Student: What surface of the target does this nanobody cover?

Tutor: The target is an aldolase from Pseudomonadota. The binder lies across a helix face and neighbouring loops, one rich in glycine and another carrying acidic side chains. All structures and outcomes here come from computation, not measurement.

Student: I have both sequences, each numbered sequentially along its chain, with no antibody numbering scheme.

Target: MIENHALARIRAGGVALGLGVHHLRTAATGMLAEAAGVDWLFIDAEHGGFSEDQATQVAIAALPTRVTPIVRVCKGALDQAPRVLDNGAMGVVIPHIDTAEEARAVVEACKYPPLGHRSLGGPCAQAGYAALPAGELMAEMNKRLLTIVMIETPQAVENAEAIAAVPGIDCLMIGTSDLTAEMGIPGQIGHERVKAAYAAVIGACRKHGKITGMGGVYDEQNAPVYIGMGARLVLSGSDHALLMGALKARTGFLRSITV

Starting nanobody: QVQLVESGGGSVQAGGSLRLSCVASGDFASIFTVGWFRQAPGKEREGVAALDLIEGTPYYADSVKGRFTVSLDNAKNTVYLQMNSLKPEDTALYYCAASKSYGADWVSEKSYDYWGQGTQVTVSA

Predicted structure:
Amino acid sequence: MIENHALARIRAGGVALGLGVHHLRTAATGMLAEAAGVDWLFIDAEHGGFSEDQATQVAIAALPTRVTPIVRVCKGALDQAPRVLDNGAMGVVIPHIDTAEEARAVVEACKYPPLGHRSLGGPCAQAGYAALPAGELMAEMNKRLLTIVMIETPQAVENAEAIAAVPGIDCLMIGTSDLTAEMGIPGQIGHERVKAAYAAVIGACRKHGKITGMGGVYDEQNAPVYIGMGARLVLSGSDHALLMGALKARTGFLRSITV
Amino acid sequence: QVQLVESGGGSVQAGGSLRLSCVASGDFASIFTVGWFRQAPGKEREGVAALDLIEGTPYYADSVKGRFTVSLDNAKNTVYLQMNSLKPEDTALYYCAASKSYGADWVSEKSYDYWGQGTQVTVSA
Repeated sequence: MIENHALARIRAGGVALGLGVHHLRTAATGMLAEAAGVDWLFIDAEHGGFSEDQATQVAIAALPTRVTPIVRVCKGALDQAPRVLDNGAMGVVIPHIDTAEEARAVVEACKYPPLGHRSLGGPCAQAGYAALPAGELMAEMNKRLLTIVMIETPQAVENAEAIAAVPGIDCLMIGTSDLTAEMGIPGQIGHERVKAAYAAVIGACRKHGKITGMGGVYDEQNAPVYIGMGARLVLSGSDHALLMGALKARTGFLRSITV
Repeated sequence: QVQLVESGGGSVQAGGSLRLSCVASGDFASIFTVGWFRQAPGKEREGVAALDLIEGTPYYADSVKGRFTVSLDNAKNTVYLQMNSLKPEDTALYYCAASKSYGADWVSEKSYDYWGQGTQVTVSA
């Protein structure tokens, strides 16, 4: 069985640091991320333009590393979630979940009985294609593979406790960029309303034994605040933004050399 | 090191327009965000607008949405603030600021590493 290293770190009281994967479609992505000290991949099949095949190939190639591959699918493509979970993903992220009813539908698609209705697909990469009794395989996959829902509206924040209470939800991940946009304060990630939203979601997660995730907060002022409050499954940035920043710094330096 | 020089300030009647310019020199390529701030007499300095130079996303304070537009001219390393439908409440010293920080909170002064000297905007009733 492949270890969920990000989950193990969080359960040991640590913070799991993730990389948003929008453009790196190579099998090397997990190895590169591991070398850089990353604990998990956020493979974005919603905004990153990944096909299902591309996402699962990146995920499978990360399984031998200490980097946990997690795939975000579209809300309207919930049928993709069990397929990526069958094919190497150690977790799935479902965006824009506002209610417990929507969260229950996610669990029904993503968890095996008795938690949900996910169909058994046979041997999988996460089990090393080992021949296991079906009941054992289902129980282990339900424990190891993360079902993550994004909290990115004021309604979702209001419903955070009801969402966190849903059996089979593992993590409520705050999508901070979209949340600020939905609040009418886009980009104001340190706003008091955003801090209140983090407090509410973290409180709900703590009460129900669930993980709080964080996306869209990368700065030196707010990230320590929200991590200090209890955010644990944490995005460190996206591949294109980190690459662009580094490239701009390098070209700026080299361009300044007088010839 | 980045140097920022604002220009384009002045006096206008209410309902008028001004365009502020912020010319950047030095290591501008390392900058992730350019912001515009203003300070009215007797008030704290506040964020007005910002432009994320990686994603291209503009941000605006509620008080200026629909009236102000931030933009970049890469060829001139110049950020503009187009101010339309000006009100007496817009009277302030306007500053350009630049951030090297990834994911800067655009309204927070602490996010910005470099500041201009400011340019005065005065709007008469």

Each trial is compared with the parent, the best design so far. What happens in the first, with F32H, Y102R and W106Q?

Tutor: Predicted affinity is far lower, and no reliable binding pose emerges. In the parent, CDR1's Phe32 rests on target Gly245. In CDR3, Tyr102 lies against target Tyr218, Gly237, Ala241 and Leu242 and hydrogen-bonds to the Ser238 backbone, while Trp106 covers the target's Pro186 to Gln188 loop. More polar replacements probably suit these surfaces poorly, but we cannot single one out.

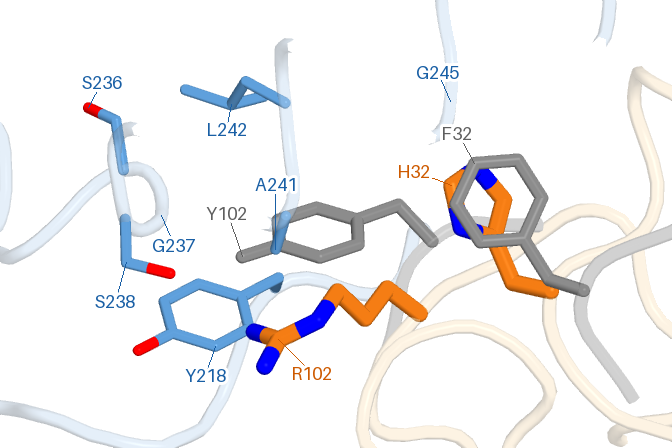
Y102R and F32H near target Tyr218, Ala241, Leu242 and Gly245, with old side chains gray, new ones orange and target residues blue. Here and below, any dashes link polar atoms that lie close in one sampled model; some don't hold up in repeat predictions, and the text doesn't count them.

Student: What about W106Y alone?

Tutor: That is expected to be a much weaker binder, with no dependable pose. Trp106 packs against target Gly187 and Gln188 and hydrogen-bonds to the Pro186 backbone. Tyrosine is also aromatic, but its ring is smaller and its donor sits elsewhere, so it may be unable to do both jobs.

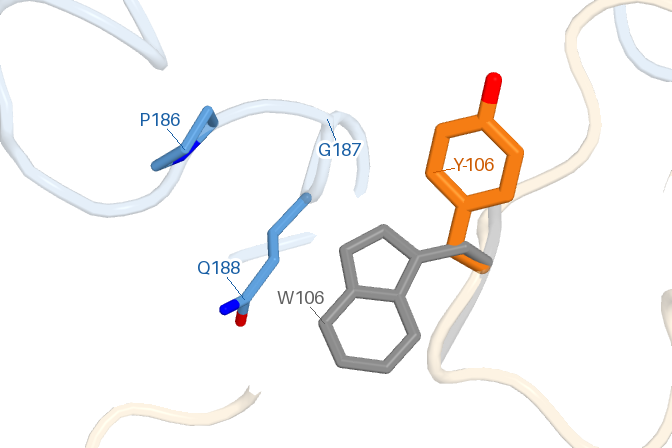
W106Y, laid onto the parent's pose, beside target Pro186, Gly187 and Gln188.

Student: And Y59M, in CDR2?

Tutor: It is predicted to be harmful. The binder's Tyr59 lies against target Pro186 and Gly187, which methionine only grazes. Proline and exposed backbone often pair well with a flat ring, and a flexible chain seems a poor substitute.

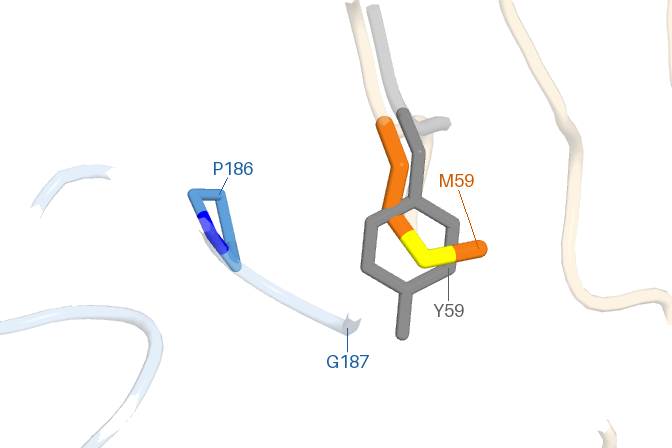
Y59M beside target Pro186 and Gly187.

Student: How does S101D in CDR3 fare?

Tutor: Predicted affinity is higher, so this becomes the parent. Ser101 has no consistent target contact, whereas Asp101 packs against target Asp219 and Glu220 and hydrogen-bonds to the Glu220 backbone. The binder's Tyr102 gains a backbone-to-backbone bond with Asp219, and its Asp105 now touches target Gln188. Lost are binder Ile54's contact with Lys248, Asp105's bond to Asn222 and Lys110's contact with Gln221.

Like charges now sit close together, which is usually a cost. I infer that securing CDR3 to the target backbone outweighs it.

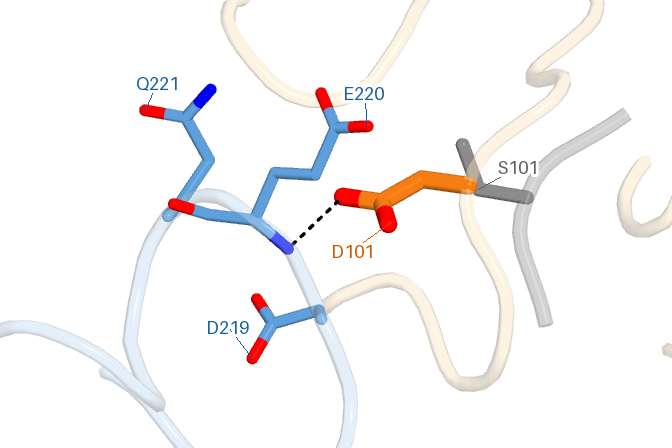
S101D beside target Asp219, Glu220 and Gln221.

Student: What does D101H do at that same position?

Tutor: It gives what is expected to be a weaker binder. Histidine removes the charge repulsion but only brushes target Glu220, and the Tyr102 and Asp105 contacts just gained disappear. Binder Ala29 and Ile54 engage target Lys248, and Asp105 regains Asn222, apparently without making up the loss. That supports the importance of aspartate's backbone bond, and Asp101 stays.

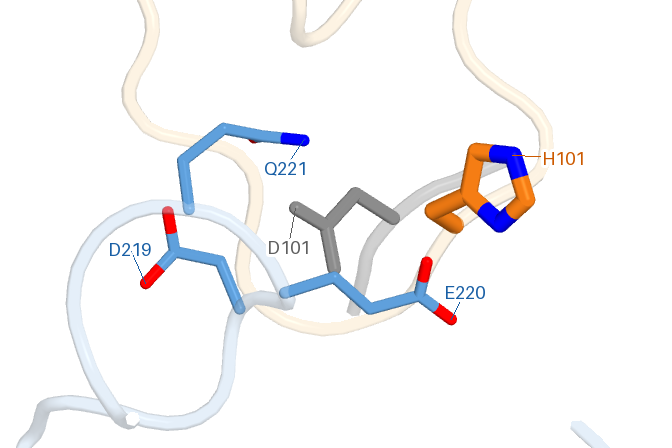
D101H beside target Asp219, Glu220 and Gln221.

Student: Next is I54S, in CDR2.

Tutor: Predicted affinity falls. The parent's Ile54 packs against Ala241 on the target helix, while serine makes only glancing contact with Ala241, Met244 and Lys248. A small polar group probably leaves this largely nonpolar patch poorly covered.

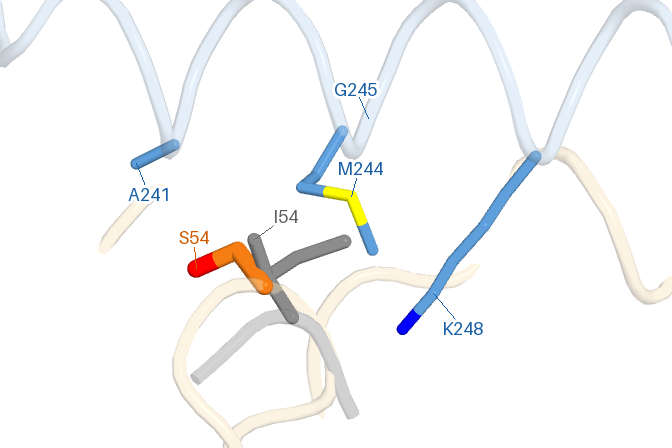
I54S near target Ala241, Met244, Gly245 and Lys248.

Student: And W106I?

Tutor: This mutation is predicted to be very harmful, leaving the binder's placement uncertain. Isoleucine is hydrophobic, but has neither a broad face to lay over target Gly187 and Gln188 nor a side-chain donor for Pro186. Hydrophobicity alone seems insufficient.

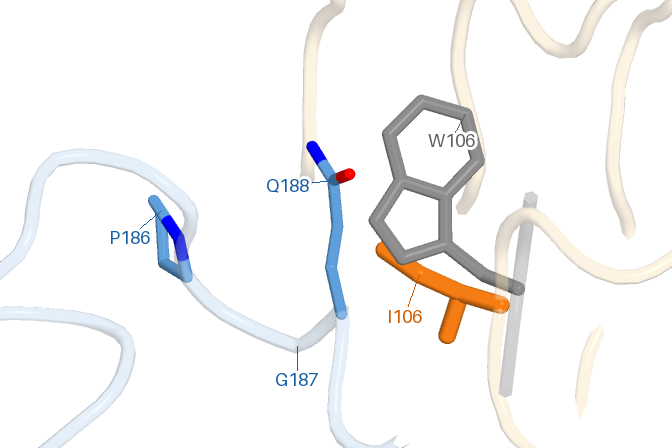
W106I beside target Pro186, Gly187 and Gln188.

Student: What if Y59W, Y102W and V107W come together?

Tutor: The result is expected to bind far more weakly, and has no trustworthy pose. All three binder positions already touch the target: Tyr59 at Pro186 and Gly187, Tyr102 between Tyr218 and the helix, and Val107 at Gln188. The added bulk may crowd the interface, though this trial cannot say where.

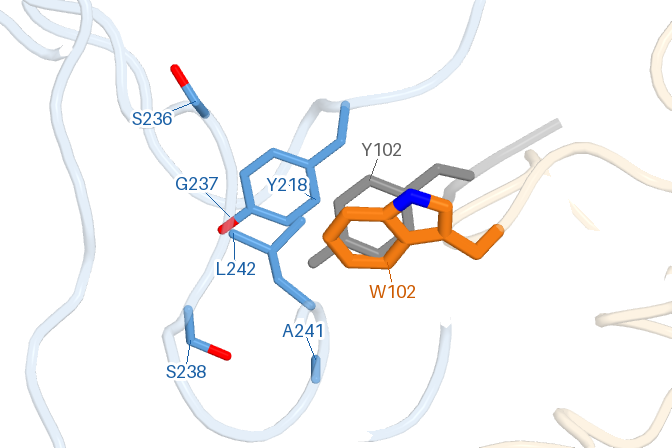
Y102W near target Tyr218, Gly237, Ala241 and Leu242.

Student: How about Y59T?

Tutor: Predicted affinity drops sharply, again without a credible pose. Threonine is short and branched, so it probably cannot replace the tyrosine ring over target Pro186 and Gly187.

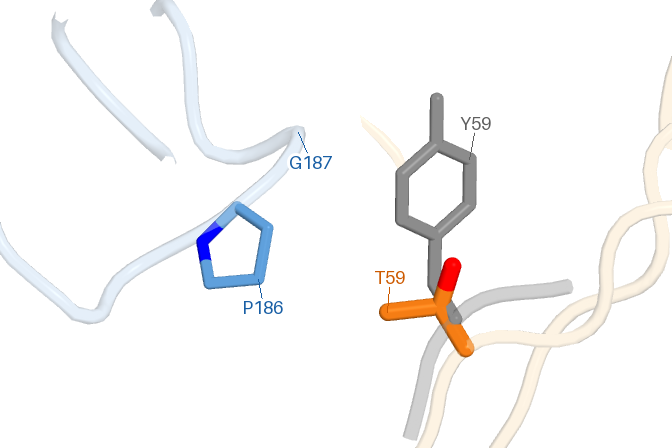
Y59T beside target Pro186 and Gly187.

Student: What comes of A29G, in CDR1?

Tutor: It is predicted to be helpful and is carried forward. Ala29 only skims target Lys248, Ala249 and Gly252, whereas Gly29 forms a backbone-to-backbone hydrogen bond with Ala249. The binder's Ile54 also regains its packing against Lys248. Losing the methyl group may give CDR1 the room or flexibility to settle against the helix.

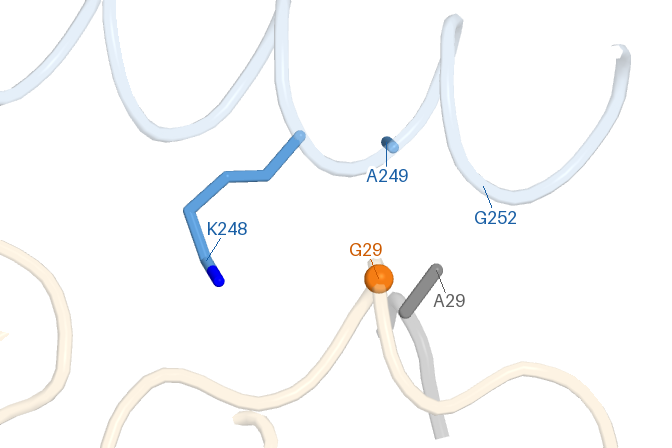
A29G near target Lys248, Ala249 and Gly252.

Student: And the combination of F32M, Y102F and V107I?

Tutor: This is expected to be a stronger binder, and the new parent keeps all three. Met32 still rests on target Gly245, and Ile107 on Gln188. Phe102 retains tyrosine's packing against Tyr218, Gly237, Ala241 and Leu242, but lacks its hydrogen bonds to the Asp219 and Ser238 backbones. Elsewhere, binder Asp105 bonds to target Asn222 again, and Ser108 bonds to Gln221.

Those bonds at 102 are evidently dispensable in this combination. The nonpolar replacements may fit more snugly, but none can take the credit alone.

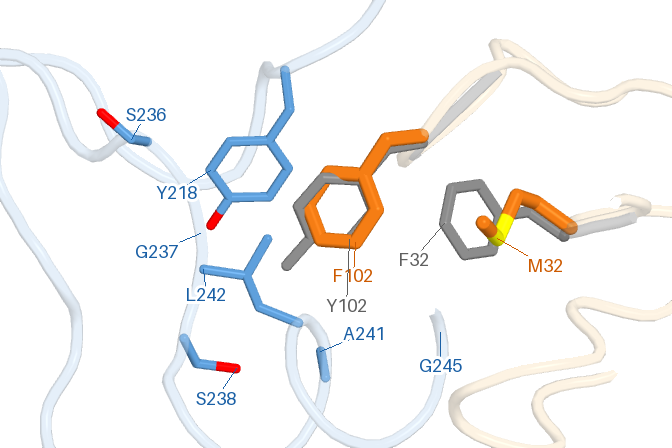
Y102F and F32M near target Tyr218, Gly237, Ala241, Leu242 and Gly245.

Student: Where does I107Q leave things?

Tutor: With lower predicted affinity. Glutamine touches target Gln188 just as isoleucine does, so that contact doesn't explain the result. Nearby, binder Phe102 and Asp105 gain bonds to the Asp219 and Ile189 backbones, while the bonds from Asp105 to Asn222 and Ser108 to Gln221 are lost. Isoleucine may hold CDR3 in a more favorable position.

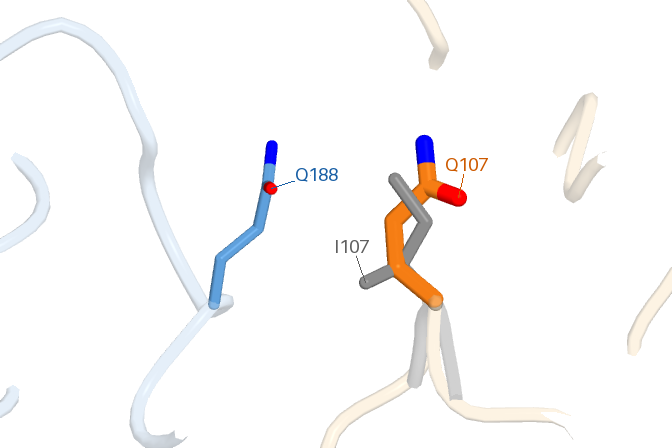
I107Q beside target Gln188.

Student: What about M32F, F102E and I107V together?

Tutor: That set is predicted to be harmful. Phe32 and Val107 return to their starting identities and keep their target partners, Gly245 and Gln188. Glu102 makes only slight contact with target Tyr218, Asp219, Ala241 and Leu242, and binder Asp105 loses its Asn222 bond. A charge replacing a ring on this mostly nonpolar patch is the likeliest cause, although the reversions may contribute.

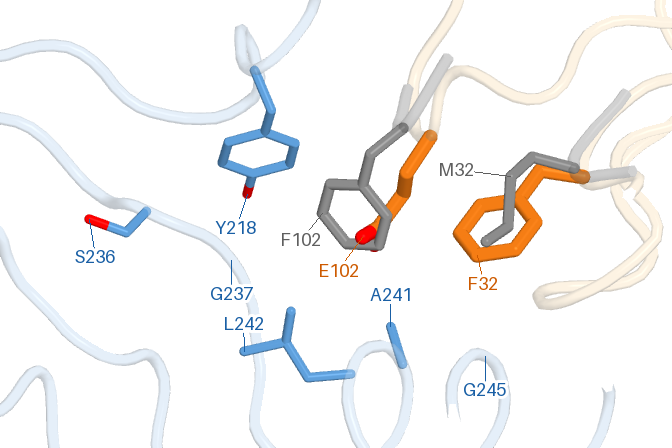
F102E and M32F near target Tyr218, Ala241, Leu242 and Gly245.

Student: How does D105S turn out?

Tutor: Predicted affinity is much lower, and no convincing pose remains. The binder's Asp105 packs against target Ile189 and hydrogen-bonds to the Gly190 backbone and to Asn222, bridging separate stretches of the target. Serine is shorter and has only a hydroxyl, so it probably cannot span them.

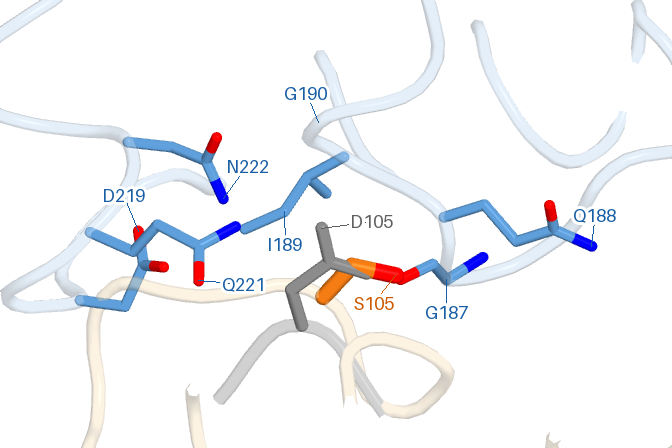
D105S, laid onto the parent's pose, near target Ile189, Gly190 and Asn222.

Student: And Y59W on its own?

Tutor: It is predicted to be harmless, with no clear gain, so Tyr59 stays. Tryptophan covers target Pro186 and Gly187 as tyrosine does, suggesting that either aromatic face serves. This also hints that Y102W or V107W drives the loss in the triple tryptophan trial, though the parent differs.

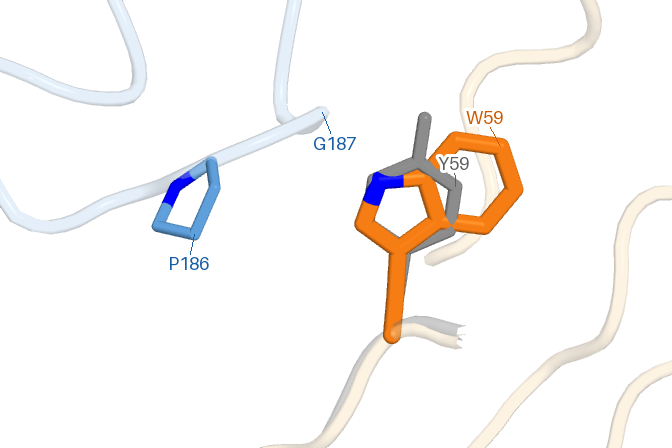
Y59W beside target Pro186 and Gly187.

Student: What does Y59T do in this parent?

Tutor: It is expected to give a weaker binder, though the drop is milder than before. This time there is a pose, in which threonine just grazes target Pro186 and loses Gly187. The intervening mutations may help hold the binder in place without making up for the missing ring.

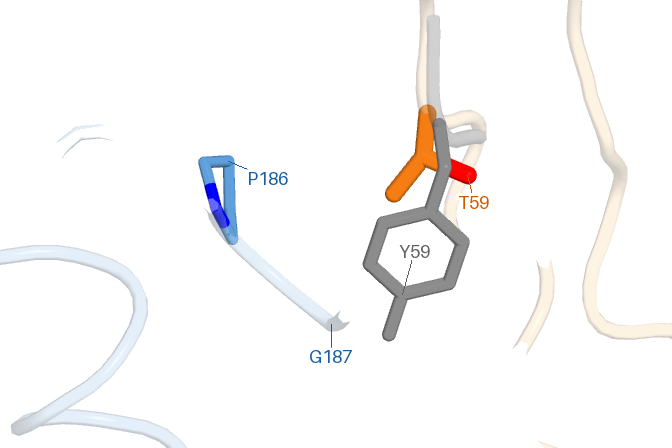
Y59T beside target Pro186 and Gly187.

Student: And W106F?

Tutor: Predicted affinity is far lower, with no reliable pose. Phenylalanine offers target Gly187 and Gln188 a smaller ring and lacks the indole NH that can bond to Pro186. Since tyrosine and isoleucine also lose heavily, the site seems to need tryptophan's particular shape and donor together.

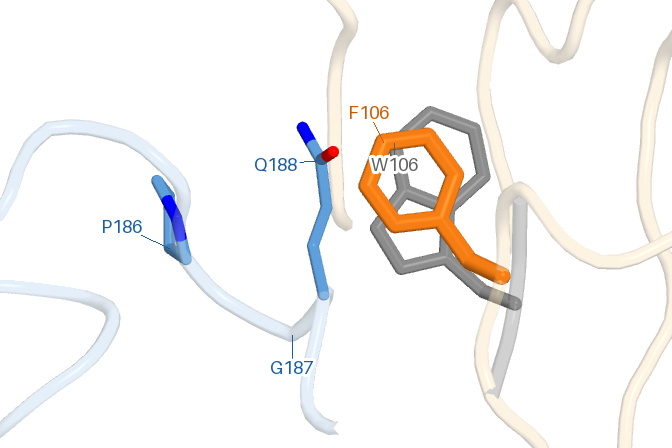
W106F beside target Pro186, Gly187 and Gln188.

Student: Which design is best overall?

Tutor: The one carrying A29G, F32M, S101D, Y102F and V107I. It is expected to be a much stronger binder than the starting nanobody, and its interface is modelled with confidence.

Final nanobody: QVQLVESGGGSVQAGGSLRLSCVASGDFGSIMTVGWFRQAPGKEREGVAALDLIEGTPYYADSVKGRFTVSLDNAKNTVYLQMNSLKPEDTALYYCAASKDFGADWISEKSYDYWGQGTQVTVSA

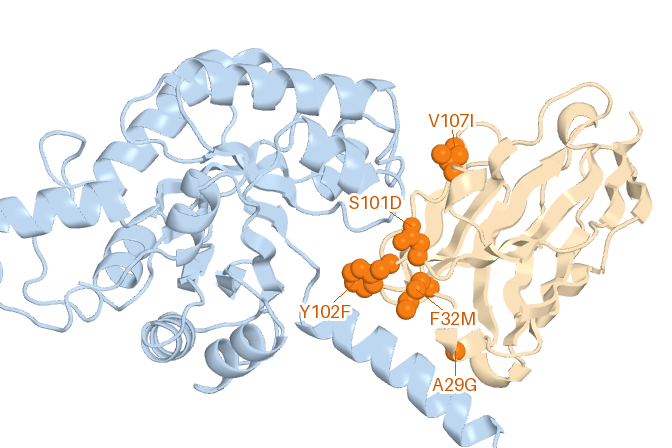
The whole final complex, with the target pale blue, the binder pale orange and side chains that differ from the start as orange spheres.

Student: So what does this target want from a binder?

Tutor: Along the target loop from Pro186 to Gly190, the predictions favor tryptophan at binder position 106, an aromatic ring at 59 and aspartate at 105, which also reaches Asn222. They favor another aspartate at 101, bonded to the Glu220 backbone despite the nearby negative charges.

Against the helix, they favor nonpolar bulk at 54, a phenylalanine-sized ring at 102 and glycine at 29. Met32 and Ile107 belong to the best combination, but their individual gains over the starting residues are unresolved. Binder Glu55 bonds to target His240 in both the starting and final designs, but is untested.

The predictions argue against replacing Trp106, shortening Asp105, giving up the ring at 59, or putting histidine at 101, serine at 54 or glutamine at 107. Less certainly, because the evidence comes from combined mutations, they also discourage a charge at 102 and several added tryptophans at once.